# Design review: a minibinder against a globin from Neoheterodontei

The starting design was a 66-residue minibinder that laid two helices and a long connecting stretch across its target, a globin domain-containing protein from Neoheterodontei.

Target sequence: MGCTSSLVVANKKEKLKHMCSQSHKANIVLTESDKHSIQKSWQLVSNNMPAVGAKIFLLIFALNPHVKKLFPFRDVPDDLCVRDKDFRGHASRFMQAVGAAVDNIDDLENAMAPLLFGLGQQHVHYQGFKPENFDIFVAAILEVLQHEMGRKLTDSMKETWRRVLEFMISKLKDGYENAMKTKVNPL

Starting design: MKGLTKPEDELAYVDEYLKNDPEYASKNAKVDDFVDFDELDNVPDDDDKYDFGFGSKRFIRQLRRR

The two are predicted to dock like this:
């Protein structure tokens, strides 16, 4: 649809508005219907979490091979990853984390956000990691949920999932950015 | 070839692949079958361990202790 090109004002005022791109933390507001949709759809995959987790990571690696280098099993061929103990554990723990967000859907801001912030802070220590790497997870999770649930995942439910996942990613990014400010003092 | 096809095609390939794995083929495979909880309890609290992503052992331990 139409993008309005803001007139690039001849002055430098555009730079002062760069602070708006530092937009504040996304808050999440879920209706009771939204929460129910998340809980109900999660029940469709919660009896198969190890396999669903494995599919998410194998999809990520297939579509984004460079991301695999961030894991201890980076040198394990993709078709052997499902037998690798570190891969199996990581993928299943990943699904536990998503499940915890579902379990705390009534109060993500207090129950999940602080822990996600701390997890984000830890990522400043990982060689080769970039904060945009977090965005790859949202897309992969949504693709696998659609695959697993078929028509039972409506467009509306999928968008509700996207909002929850993007909230989680935003808290990870906030923690990372906070820790990077402490780490990136000029020499 | 691999890695840059449609997501649906990759997932169909992975489905077939997992059907032949006894632990994933179980209808009731549980996270507890894949996660070593003794290992989680022994993860150091300091920041200098690599434990990347949502599947971070430290993060999951914190979630479980809540």
């Amino acid at each position: 649809m139409g993008c309005t090109s803001s007139l690039v004002v001849a002055n430098k005022k555009e730079k002062l508005k760069h602070m708006c791109s530092q937009s504040h933390k996304a808050n999440i507001v879920l209706t009771e219907s939204d929460k129910h949709s998340i809980q109900k759809s999660w029940q469709l995959v919660s009896n198969n979490m190890p396999a669903v987790g494995a599919k998410i990571f194998l999809l990520i690696f297939a579509l984004n091979p460079h991301v695999k280098k961030l894991f201890p099993f980076r040198d394990v061929p993709d078709d052997l990853c499902v037998r690798d103990k570190d891969f199996r554990g990581h993928a299943s723990r990943f699904m536990q984390a998503v499940g915890a967000a579902v379990d705390n859907i009534d109060d993500l801001e207090n129950a999940m956000a602080p822990l996600l912030f701390g997890l984000g802070q830890q990522h400043v220590h990982y060689q080769g990691f970039k904060p945009e790497n977090f965005d790859i997870f949202v897309a992969a999770i949504l693709e696998v949920l659609q695959h697993e649930m078929g028509r039972k995942l409506t467009d509306s439910m999928k968008e509700t999932w996207r909002r929850v996942l993007e909230f989680m990613i935003s808290k990870l990014k906030d923690g990372y950015e906070n820790a990077m400010k402490t780490k990136v003092n000029p020499l | 070839m691999k890695g840059l096809t449609k997501p649906e095609d990759e997932l169909a390939y992975v489905d077939e692949y997992l059907k032949n794995d006894p632990e994933y083929a179980s209808k009731n495979a549980k996270v507890d079958d894949f996660v070593d909880f003794d290992e989680l309890d022994n993860v150091p609290d300091d920041d200098d361990k690599y434990d990347f992503g949502f599947g971070s052992k430290r993060f999951i331990r914190q979630l479980r202790r809540r």

Binder helix 1 lay along target K55, L58 and L59. In the connecting stretch, binder F52 sat among target L70, F71 and Y126, and binder F54 reached a hydrophobic pocket around target F94 and M168. Helix 3 covered target A97, L115 and L119. All structures and binding outcomes here were computed, and none was measured.

## The binder's tail and the start of helix 1

In this model, K27Y with R66M appeared to leave the binder no better or worse at binding, so neither was kept. Loop residue K27 had only grazed target N47, and tyrosine found no lasting partner. In the tail, methionine kept the arginine's contact with target L115 but lost A111.

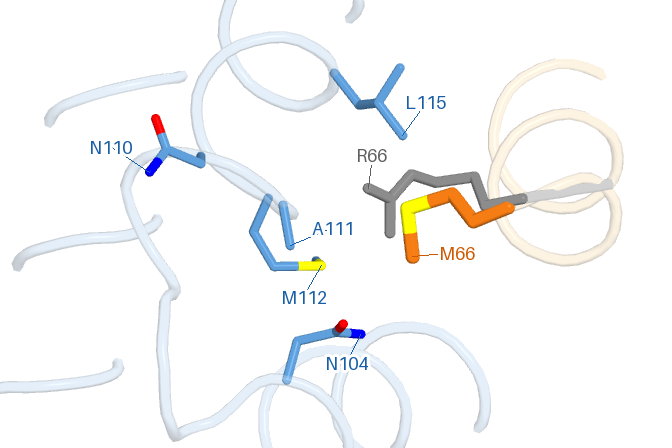
R66M near target A111 and L115, with the old side chain gray, the new one orange and target residues blue. Only one of the repeated predictions is pictured each time, with dashes for its possible hydrogen bonds; only those that persist from model to model count as bonds in the text.

Relative to the starting design, E10I with R66Q was predicted to bind better, and both were carried forward. In helix 1, isoleucine kept the glutamate's contacts with target L59 and A62 and added L63, plausibly suiting this nonpolar patch better than a charge. Q66 traded side-chain packing for a hydrogen bond to the backbone of target A111. Either substitution could have supplied the gain.

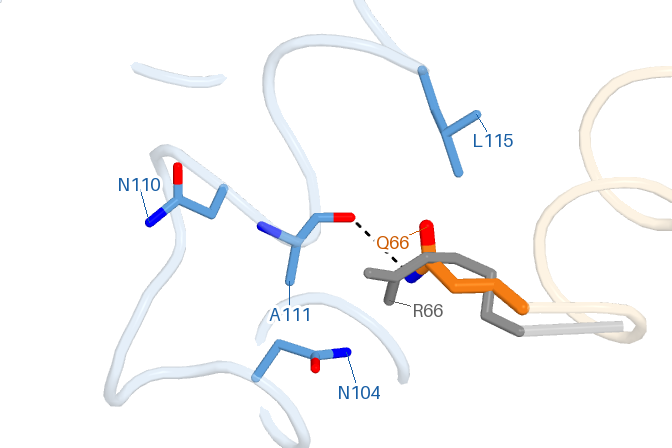
R66Q beside target A111 and L115.

E8Q made modelled binding no different and was dropped. This helix 1 glutamate had no stable target contact, and glutamine merely brushed target E143, suggesting a peripheral position.

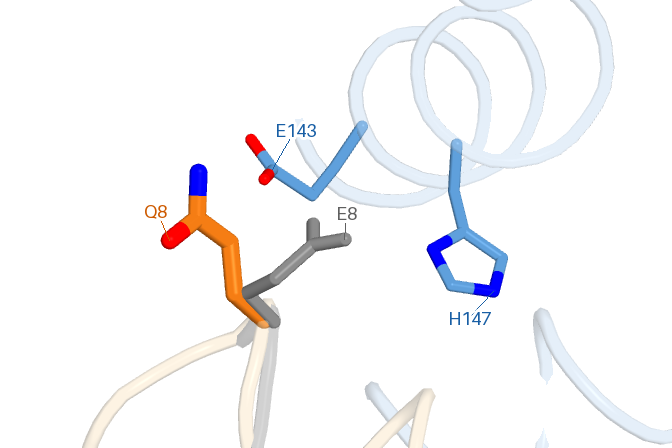
E8Q with target E143 and H147.

## The connecting loops and neighboring helices

V35T had no predicted effect on binding and was set aside. The loop valine had rested against target S92 and R93, whereas the similarly sized threonine hydrogen-bonded to target Q96, perhaps an even exchange.

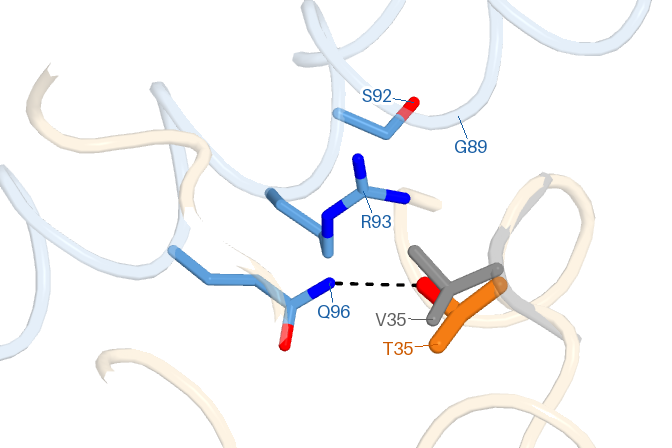
V35T among target S92, R93 and Q96.

In the computational screen, E23K with F52P was predicted to strengthen binding, and this variant became the best design so far. Proline kept contact with target L70, F71 and Y126 and the backbone hydrogen bond to H90, but lost H123, F129, F134 and F137. Binder K23 replaced a salt bridge to target R88 with an approach between like charges. These contacts do not explain the gain, though proline may have stiffened the loop helpfully.

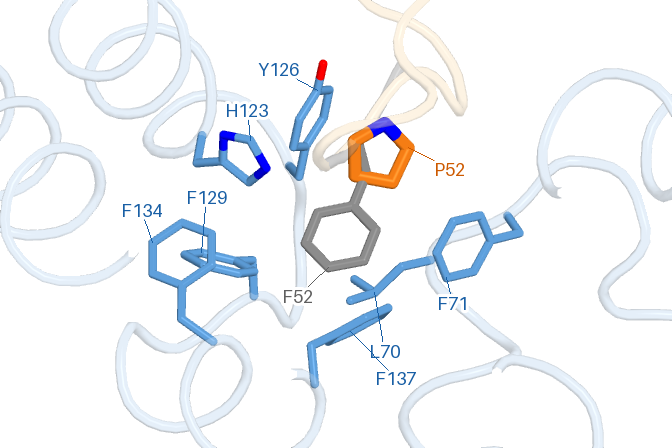
F52P with target L70, F71, Y126 and nearby aromatic residues.

L11Y with F54E appeared, in this model, to leave the binder far worse at binding, and both were discarded. In helix 1, tyrosine retained target K55, V144 and H147 but lost L59. Glutamate gave up all of the phenylalanine's packing against target F94, A97, L116, M168 and L172. Burying a charge is costly, so F54E was the likelier cause, although it was not tested alone.

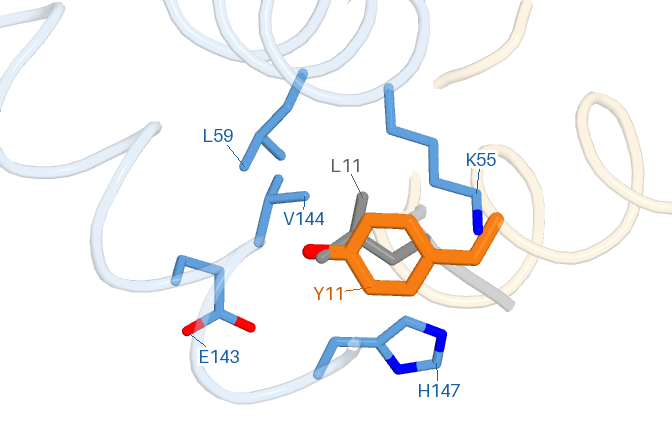
L11Y among target K55, L59, V144 and H147.

## Helix 3, helix 1 and the pocket loop

Relative to the best design so far, D15S with L63W was expected to bind about the same and was not kept. In helix 1, serine replaced the salt bridge to target K55 with a hydrogen bond and lost H147. In helix 3, tryptophan exchanged target A97 for N104. Both may have been tolerated, or their effects may have cancelled.

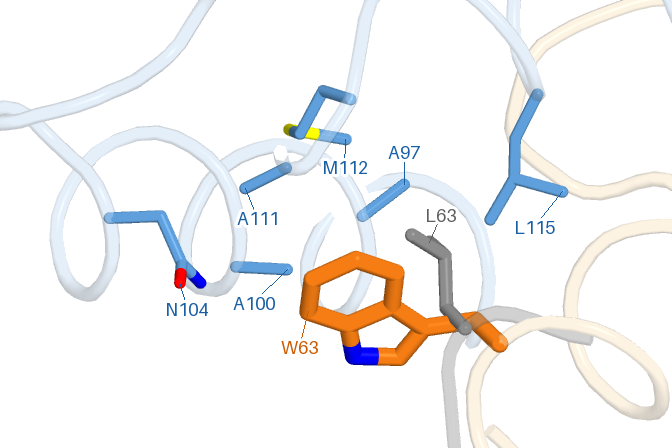
L63W with target A97, A100, N104 and M112.

Y17L with Y50P made computed binding stronger, and both were retained. In helix 1, leucine stayed against target D79 and V82 without the tyrosine's hydrogen bond to the D79 backbone. Binder loop position 50 shifted from target P72 and R74 to Y126. Proline may have helped shape the loop, but the two contributions were not separated.

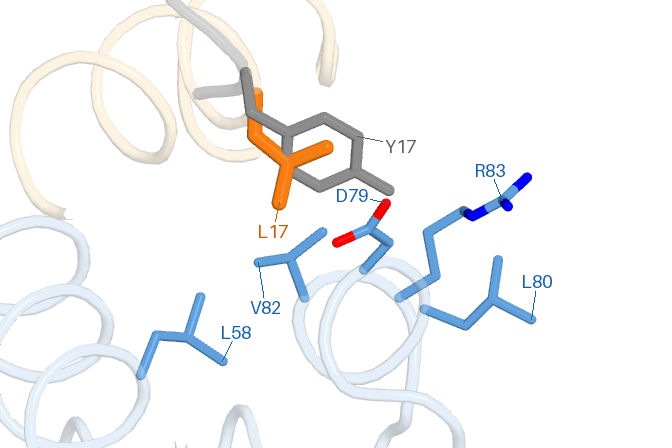
Y17L beside target D79 and V82.

F59I greatly weakened predicted binding and was rejected. The helix 3 phenylalanine had spanned target A97, L115, L116 and L119, while isoleucine reached only L115 and L119. Since this substitution stood alone, it suggested that the site needed the ring's reach as well as its hydrophobicity.

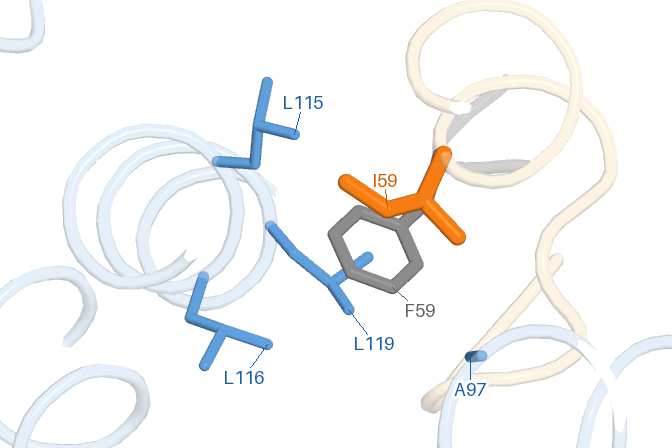
F59I against target A97, L115, L116 and L119.

In the screen, G3K with F54L was predicted to leave binding unchanged, and neither was adopted. Binder position 3 made no lasting target contact with either residue. Leucine still met target F94, A97 and M168 while losing L116 and L172, so a smaller hydrophobic side chain apparently sufficed.

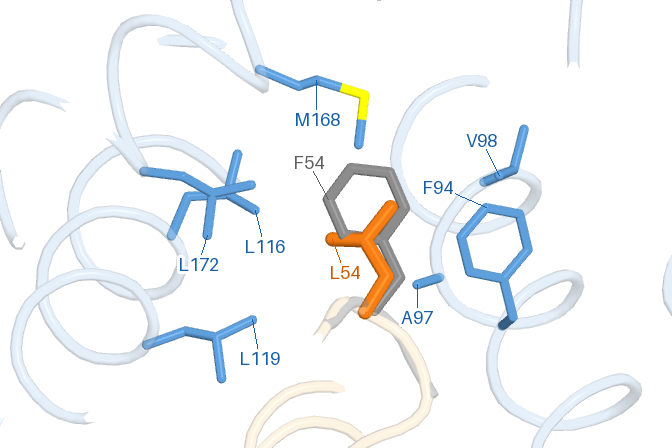
F54L with target F94, A97, L116, M168 and L172.

## The end of helix 1 and the following loop

In this model, L17Y with Y24G appeared to leave the binder worse at binding, so the pair was dropped. Y17 regained its hydrogen bond to the backbone of target D79, while glycine removed a ring that had covered target P50, A51, A54, V82 and R88. That lost packing was a plausible cause, though reversing the earlier Y17L may also have contributed.

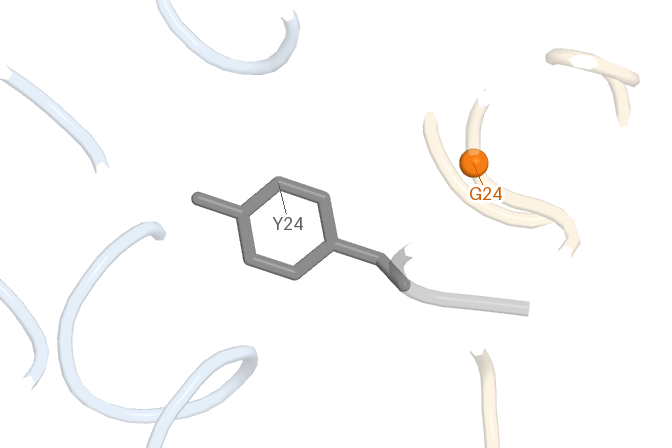
Y24G with the old binder laid onto the new pose and no target residue close enough to draw.

Compared with the best design so far, L17E with F37W was predicted to bind much the same and was not retained. Glutamate lost target V82 and scarcely reached D79, while tryptophan in helix 2 lay against target Q96 as phenylalanine had. Packing by binder L17 therefore seemed dispensable, unless W37 compensated.

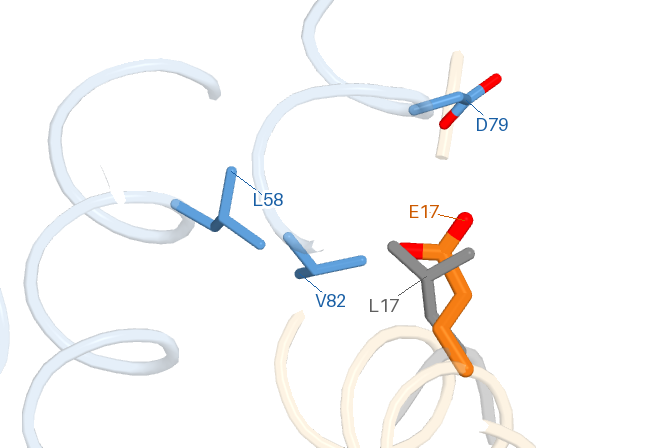
L17E near target L58, D79 and V82.

## The pocket loop and flanking helices

P52E with Q62S made modelled binding far weaker, and both were rejected. Glutamate lost target L70 but added hydrogen bonds to H123 and Y126. In helix 3, serine preserved the glutamine's contact with target L115. The likelier explanation was that a flexible, charged residue suited the largely nonpolar site around binder position 52 poorly, though Q62S could not be excluded.

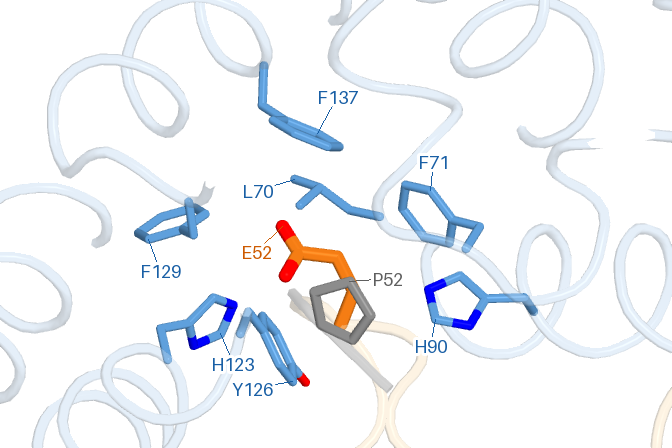
P52E among target L70, F71, H123 and Y126.

K6I with F54L had no computed effect on binding and was left out. Neither residue at binder position 6 engaged the target consistently. Leucine again held target F94, A97 and M168, supporting the inference that the pocket accepted an aliphatic side chain.

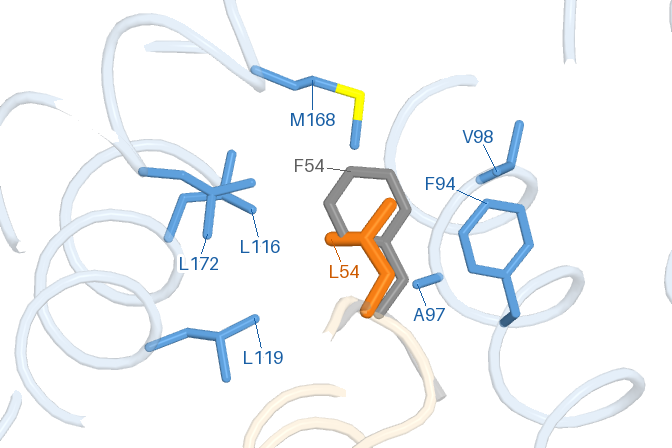
F54L beside target F94, A97 and M168.

In the screen, L40V was predicted to strengthen binding and was kept. Both side chains at this helix 2 position only skimmed target R93, so direct contact did not explain the gain. Elsewhere, binder D51 gained a salt bridge to target R93 and binder F54 reached target V98, while binder L63 and Q66 lost target L115. The smaller residue may have let the loop settle differently.

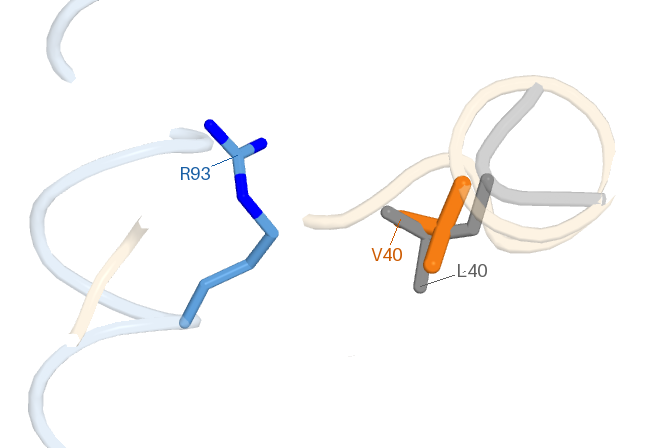
L40V near target R93.

## What this target wants from a binder

The overall best design carried E10I, Y17L, E23K, L40V, Y50P, F52P and R66Q. It was predicted to bind far better than the start, with a confidently modelled interface.

Final design: MKGLTKPEDILAYVDELLKNDPKYASKNAKVDDFVDFDEVDNVPDDDDKPDPGFGSKRFIRQLRRQ

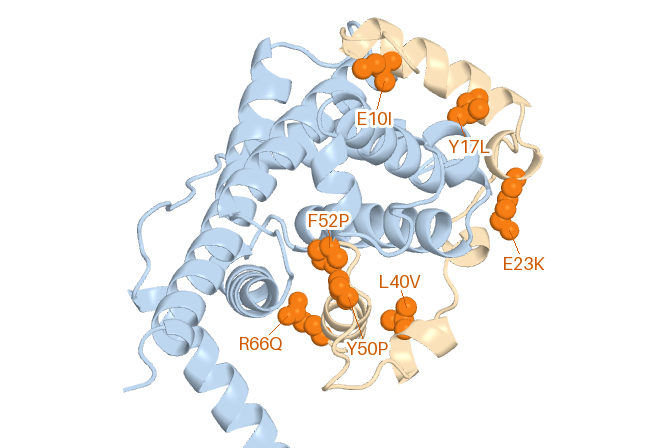
The final complex, with the target pale blue, the binder pale orange and side chains that differ from the start as orange spheres.

The predictions favored a binder anchored by hydrophobic side chains: phenylalanine at 59 against target L116 and its neighbors, phenylalanine or leucine at 54 in the target F94 pocket, and probably tyrosine at 24 over target P50 and A51. Valine at binder position 40 helped on its own. Isoleucine at 10 and prolines at 50 and 52 were favored only within paired substitutions, as were L17, K23 and Q66.

The predictions argued against isoleucine at binder position 59 and, with less certain attribution, against glutamate at 52 or 54 and glycine at 24. Substitutions at the peripheral binder positions 3, 6, 8 and 27 brought no predicted benefit.